Target, the UPF0122 protein HMPREF1983_00499 from Gemella: MEIEKIIQITQLYDFYSELLSEKQKQYLNDYFFYDLSLTEISENYSISKQAVSNNIKRTVAELEQFEEKLNLIKLNNERLFLLNEIKKITDNRDILDYIYQLEKLEN

Starting binder, a 117-residue nanobody: QLQLVESGGGLVQAGGSLRLSCTASGSALNMGWFRQGPGKEREFVAYITGVKGETYYADSVKGRFTISRDNAKNTLYLQMNSLKSEDTAVYYCAAIQPSGGRFRFVWGKGTRVTVSS

The predicted pose of the binder on its target:
């Protein structure tokens, strides 16, 4: 069961999918988001099941490497944590308005 | 952004049952339930895929919990039977929202379940 992997891959894809080729996106989307089996994907694109599996594995590894090098997810989490902590210690409406604007930039 | 609202939490005696609901503000792909017990990290409970409706369960809840969804109502359910004290947690609804070629994992605010002995 790879449910924790799905959460990780969804975040990686959200931050880094524009760095992937269209083929990488197609296979990964079909497999992780649209419930297609490796067999169904292989039939849809007329390639071997192992070729689909290998492409997905390499794509996931590339996504992980992007985060290892760029840390966009890590930095986003740290920034949101700090913004939330600031919200807890102020009732200044102007400060809170800026915090809400900062939160929207990441979403 | 997709919003998820959980309900149905409460206090229940061990051996009892509860049914949790999660209403989504719009369409979602895969949906699931996670929980966080006192002093513990958030853990997977149950998951249902959006297209084929395949279900997955953590070993600790297999045979006791049942996940289901009503796509017409954008509502996810968790039927919890034979509850144990270790099931005490805040239960979070989660969903994958497709948007503009992206996919985001969205979380609800949670509903508290307390199982008393």
């Amino acid at each position: 069961m790879e449910i924790e992997k799905i959460i990780q891959i969804t975040q990686l894809y959200d931050f880094y999918s524009e760095l992937l080729s269209e083929k990488q996106k197609q296979y990964l989307n079909d497999y992780f988001f649209y419930d297609l089996s490796l067999t169904e994907i292989s039939e849809n694109y007329s390639i071997s099941k192992q070729a689909v599996s290998n492409n997905i594995k390499r794509t996931v590894a590339e996504l992980e490497q992007f985060e290892e090098k760029l840390n966009l997810i890590k930095l986003n989490n740290e920034r949101l944590f700090l913004l939330n902590e600031i919200k807890k210690i102020t009732d200044n409406r102007d400060i809170l308005d800026y915090i809400y604007q900062l939160e929207k930039l990441e979403n | 952004q997709l919003q998820l609202v959980e309900s149905g939490g409460g206090l229940v005696q061990a051996g009892g049952s509860l049914r949790l609901s999660c209403t989504a503000s719009g369409s979602a792909l895969n949906m699931g339930w996670f929980r966080q017990g006192p002093g513990k990290e958030r853990e997977f409970v149950a998951y249902i895929t959006g297209v084929k409706g395949e279900t997955y369960y953590a070993d600790s809840v297999k045979g006791r919990f049942t996940i289901s969804r009503d796509n017409a109502k954008n509502t996810l359910y968790l039927q919890m039977n034979s509850l144990k004290s270790e099931d005490t947690a805040v239960y979070y609804c989660a969903a994958i929202q497709p948007s503009g070629g992206r996919f985001r994992f969205v979380w609800g605010k949670g509903t508290r379940v307390t199982v008393s002995s």

The site combined a largely hydrophobic helical surface (target I3, I6, I7, T10, Y13 and F33) with a loop bearing Y34 and D35, flanked by the acidic D14 and E40. Numbering runs sequentially along each chain and follows no antibody scheme. All structures and binding effects here were computed, not measured. Each mutant was made from the best design so far, called the parent sequence.

For the Y47H and G101N mutant, the predicted result was a gain in binding over the starting sequence. Binder H47 kept the tyrosine's contact with target I3 but lost I6, while N101 only grazed target Y13 and S17. These contacts did not explain the gain. Both edits were carried forward.

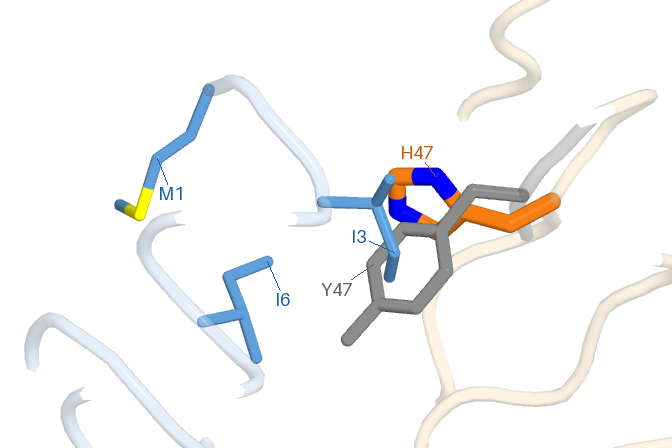
Y47H beside target M1, I3 and I6, with the old side chain gray, the new one orange and target residues blue. Only one of the repeated predictions is pictured each time, with dashes for its possible hydrogen bonds; a bond that most other predictions lack is treated as absent in the text.

Compared with the parent sequence, the binder carrying T49R and I96W showed a large loss of predicted affinity. Binder T49 had hydrogen-bonded to target D35, and I96 had rested against target F33. The mutant could not be placed reliably, so crowding by the larger side chains was only a possibility.

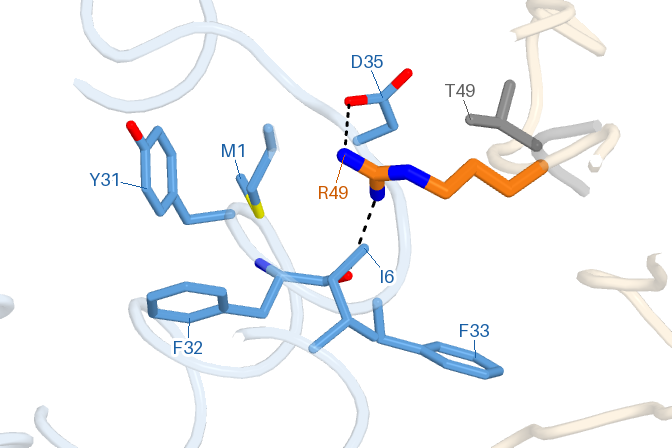
T49R with target Y31, F32, F33 and D35.

T49K and I96L, placed in the parent sequence, shifted modelled binding sharply for the worse. Binder L96 added contact with target T10. K49 traded the threonine's hydrogen bond for a salt bridge to target D35, and the backbones of binder V51 and K52 lost their bonds to that aspartate. The charge pair may have been a poor substitute for this network.

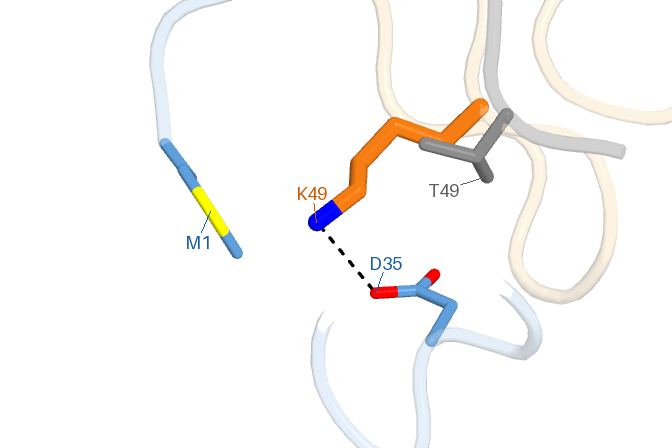
T49K with target M1 and D35.

For T49R with N101H, computed binding fell below that of the parent sequence. Binder R49 formed a salt bridge with target D35 and bonded to the backbone of target Y31, while H101 stayed peripheral. Again, a positive charge apparently did not make up for the threonine, although N101H may have contributed.

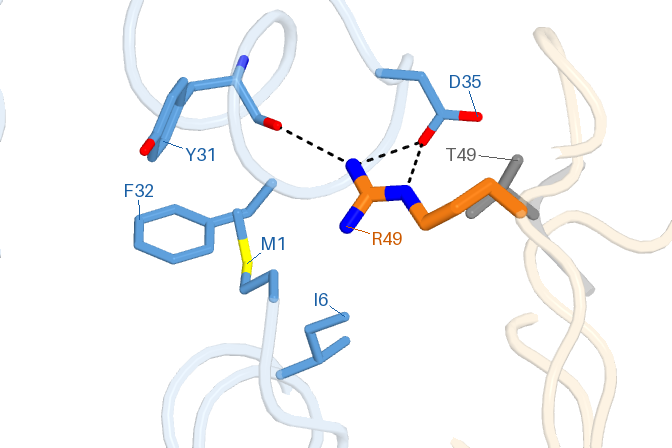
T49R with target Y31, F32 and D35.

The mutant carrying K52E and N101H showed a large loss of predicted affinity and had no dependable bound model. Binder K52 had held target D35 and formed a salt bridge with target E40. A glutamate there would probably be repelled by both acids.

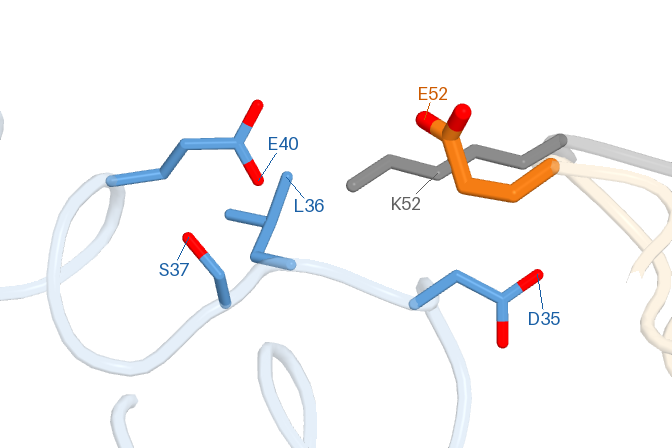
K52E with target D35, L36, S37 and E40.

Introducing V51K and Y56R shifted predicted binding unfavorably. Binder K51 kept its backbone bond to target D35 but lost the valine's packing against target Y34 and D35, and R56 merely brushed the target's N-terminus. A compact hydrophobic side chain may fit this loop better than a flexible, charged one.

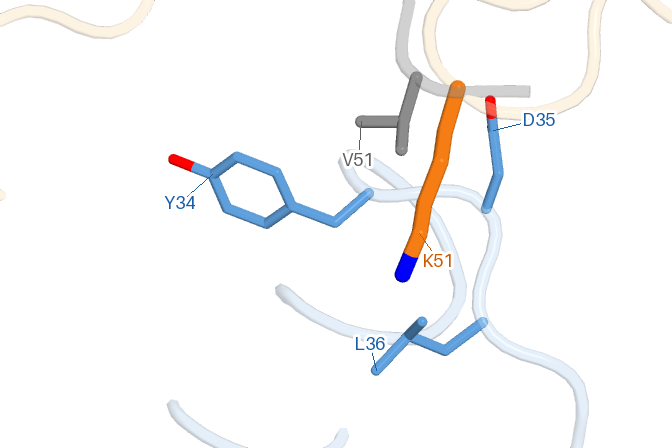
V51K with target Y34, D35 and L36.

For the L29V and F105H mutant, the result was a large loss in modelled binding. Binder L29 had leaned on target Y34, and F105 on target I7. Shortening one and making the other more polar plausibly weakened hydrophobic packing, but there was no trustworthy pose to confirm this.

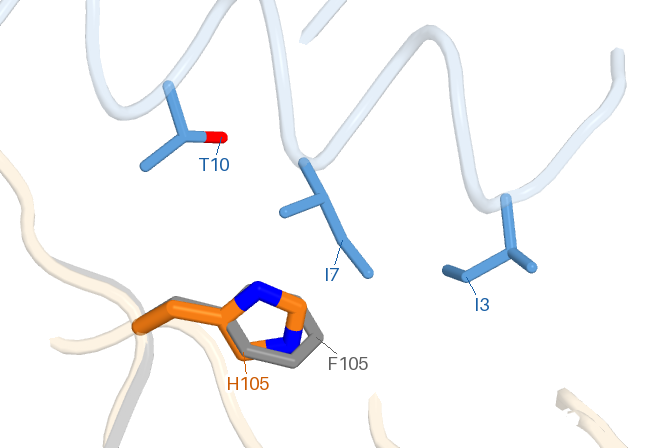
F105H, laid onto the parent sequence's pose, with target I3, I7 and T10.

Relative to the parent sequence, the binder with G50N and R102Y showed a steep drop in predicted affinity. Binder G50 had only skirted target D35, and R102 lay loosely near target Y13, D14 and N107. Such light contacts did not explain the drop, and the mutant's placement was uncertain.

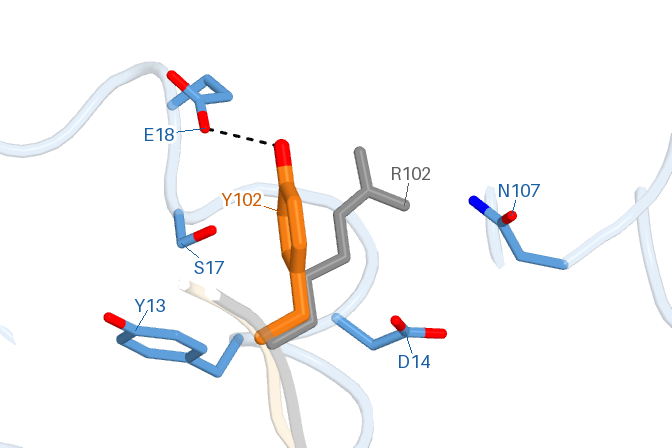
R102Y with target Y13, D14, S17, E18 and N107.

P98E and N101G together shifted computed binding favorably. Binder E98, like the proline, hardly met target Y34, and the restored G101 remained marginal to target Y13, so the contacts offered no explanation. This mutant became the parent sequence, with H47 retained.

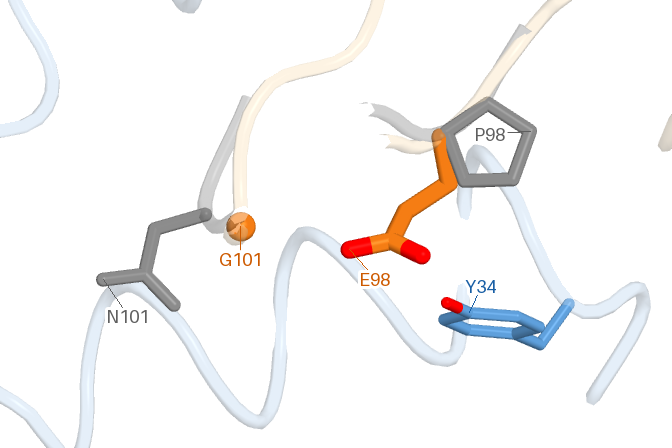
N101G and P98E with target Y34.

For N30H with I96L, the prediction was a gain in binding, and both edits were kept. Where the asparagine had made only glancing contact, binder H30 lay against target I6 and F33 and hydrogen-bonded to the backbone of F32. Binder L96 reached target T10 as well as F33, while binder F44 and W107 gained contact with target E4 and I7, respectively. The pair probably filled the helical surface more fully, which also pointed to T49K as the liability when I96L appeared earlier.

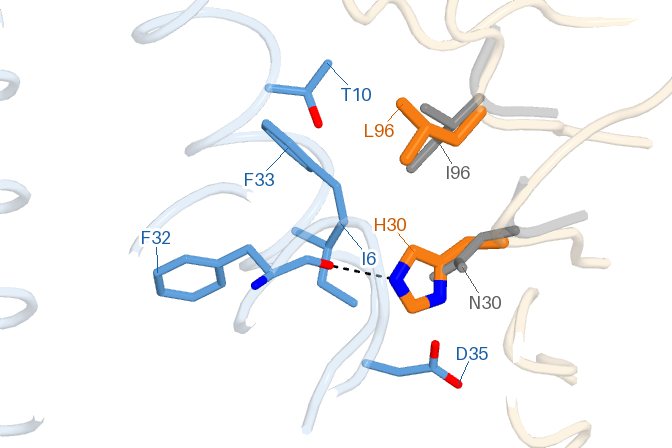
N30H and I96L with target I6, T10, F32, F33 and D35.

The binder carrying L96Q and F105Y showed lower predicted affinity than the new parent sequence. Binder Q96 hydrogen-bonded to target T10, but Y105 lost the phenylalanine's contact with target I3, and binder H30 lost its packing with target F33. Added polarity seemed to suit this hydrophobic patch poorly.

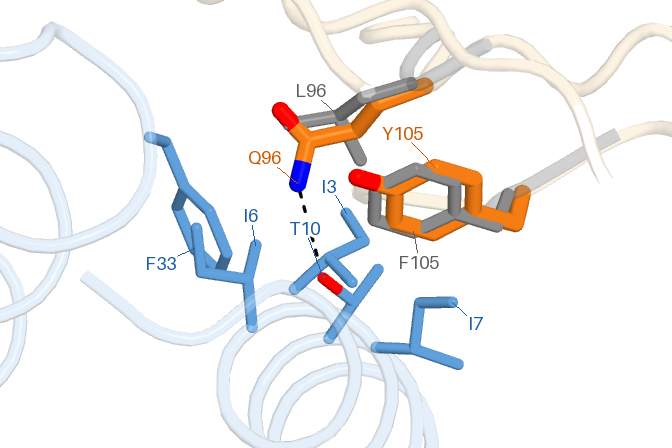
F105Y and L96Q with target I3, I6, I7, T10 and F33.

H47Y and R104L left modelled binding about where it was. Binder Y47 regained target I6 and bonded to the backbone of target M1, whereas L104 gave up the arginine's salt bridge to target D14 and hydrogen bond to target N107. The effects may have cancelled, and the parent sequence stayed unchanged.

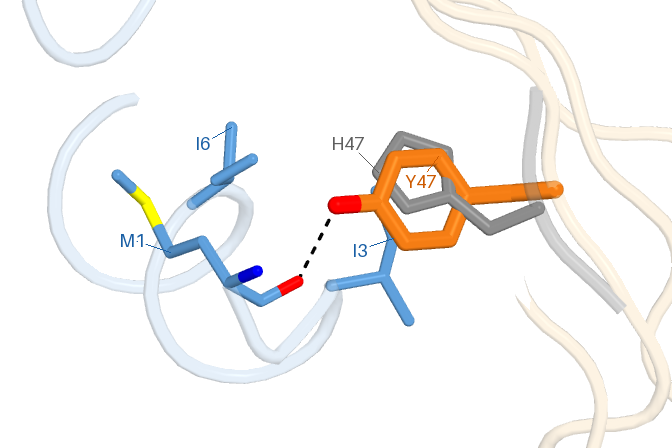
H47Y with target M1, I3 and I6.

For the L96P and G101F mutant, predicted binding fell far below that of the parent sequence, and no reliable complex emerged. Binder L96 had sat against target T10 and F33, with G101 only just reaching target Y13. Adding a proline and removing a glycine could each have distorted this binder loop.

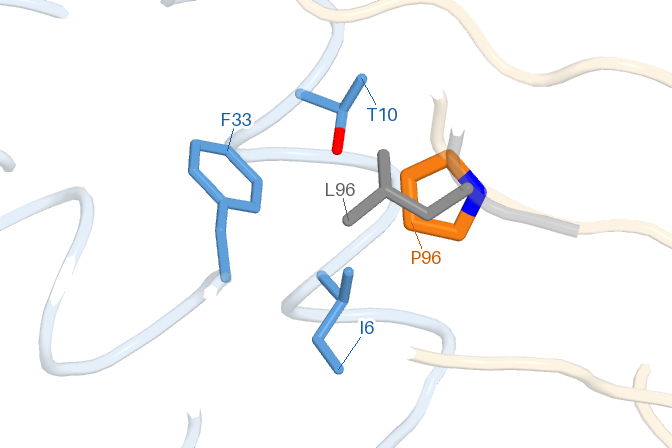
L96P with target I6, T10 and F33.

The mutant with H30N and F105V showed a loss of computed affinity. Binder N30 gave up the histidine's packing and its bond to target F32, and V105 kept target I7 and T10 but no longer reached I3 or I6. Both smaller side chains probably left the helical surface less well covered.

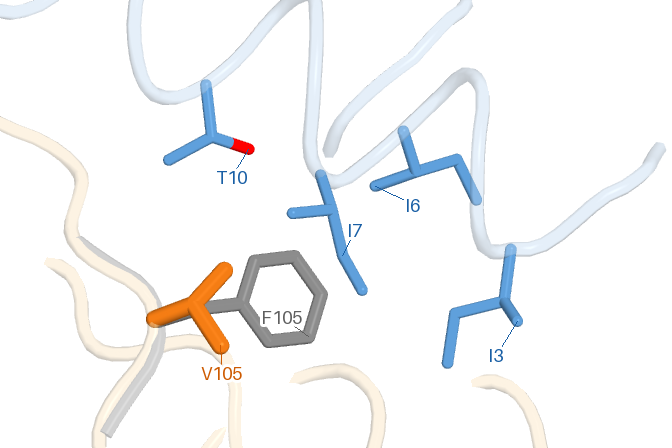
F105V with target I3, I6, I7 and T10.

Placing T49N and L96M in the parent sequence shifted expected binding unfavorably. Binder N49 still hydrogen-bonded to target D35, but the backbones of binder V51 and K52 no longer did, and M96 lost target T10. Either disruption could account for the decline.

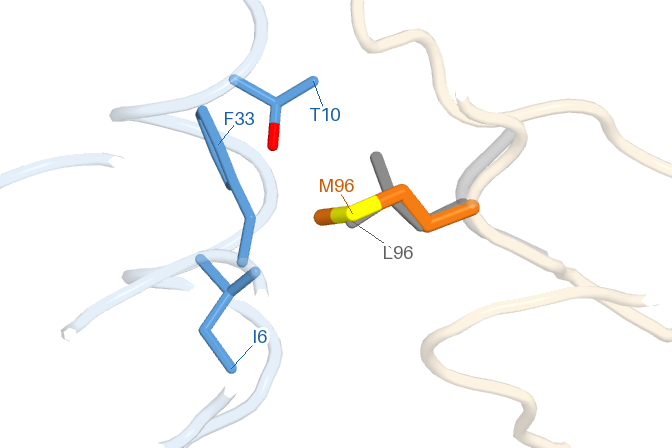
L96M with target I6, T10 and F33.

For L29I with E98Q, the result was weaker predicted binding. Binder I29 contacted target Y34 as the leucine had, and Q98 gained a hydrogen bond to the same tyrosine. The contacts left this loss unexplained.

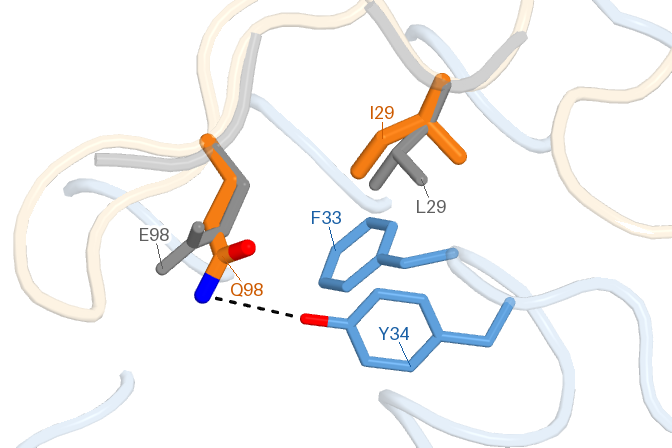
L29I and E98Q with target F33 and Y34.

Compared with the parent sequence, the binder carrying G101L and F105Y lost modelled affinity. Binder L101 remained peripheral, Y105 again missed target I3, and binder H30 and L96 lost packing against target I6 and T10, respectively. Both Y105 mutants thus hinted that the hydroxyl fitted poorly, though neither tested it alone.

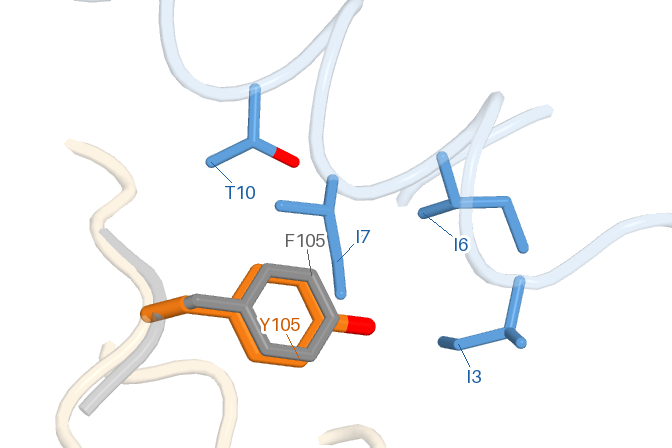
F105Y with target I3, I6, I7 and T10.

The best design overall carried N30H, Y47H, I96L and P98E, and was predicted to bind far better than the start: QLQLVESGGGLVQAGGSLRLSCTASGSALHMGWFRQGPGKEREFVAHITGVKGETYYADSVKGRFTISRDNAKNTLYLQMNSLKSEDTAVYYCAALQESGGRFRFVWGKGTRVTVSS

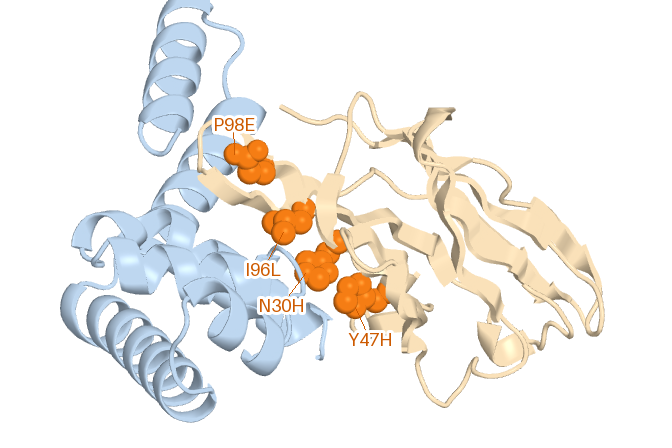
The final complex, with the target pale blue, the binder pale orange and side chains that differ from the start as orange spheres.

The predictions favor a binder that covers the target's hydrophobic helical surface while gripping its D35 loop. On the helices, that means binder H30 for packing and a bond to the target backbone, an aliphatic L96, and a large nonpolar ring in F105, supported by the unvaried F34, F44, F103 and W107. At the loop, it means a small hydrogen-bonding T49, hydrophobic L29 and V51 against target Y34, and a positive K52 facing target E40. Binder H47 and E98 accompanied gains without a clear structural reason.

Because edits came in pairs, these preferences are inferences. The predictions argue against longer side chains at binder position 49, a lysine at 51, an acid at 52, polar, very bulky or proline residues at 96, and smaller or more polar residues at 105. They also discourage giving up existing packing or backbone hydrogen bonds for a new polar contact.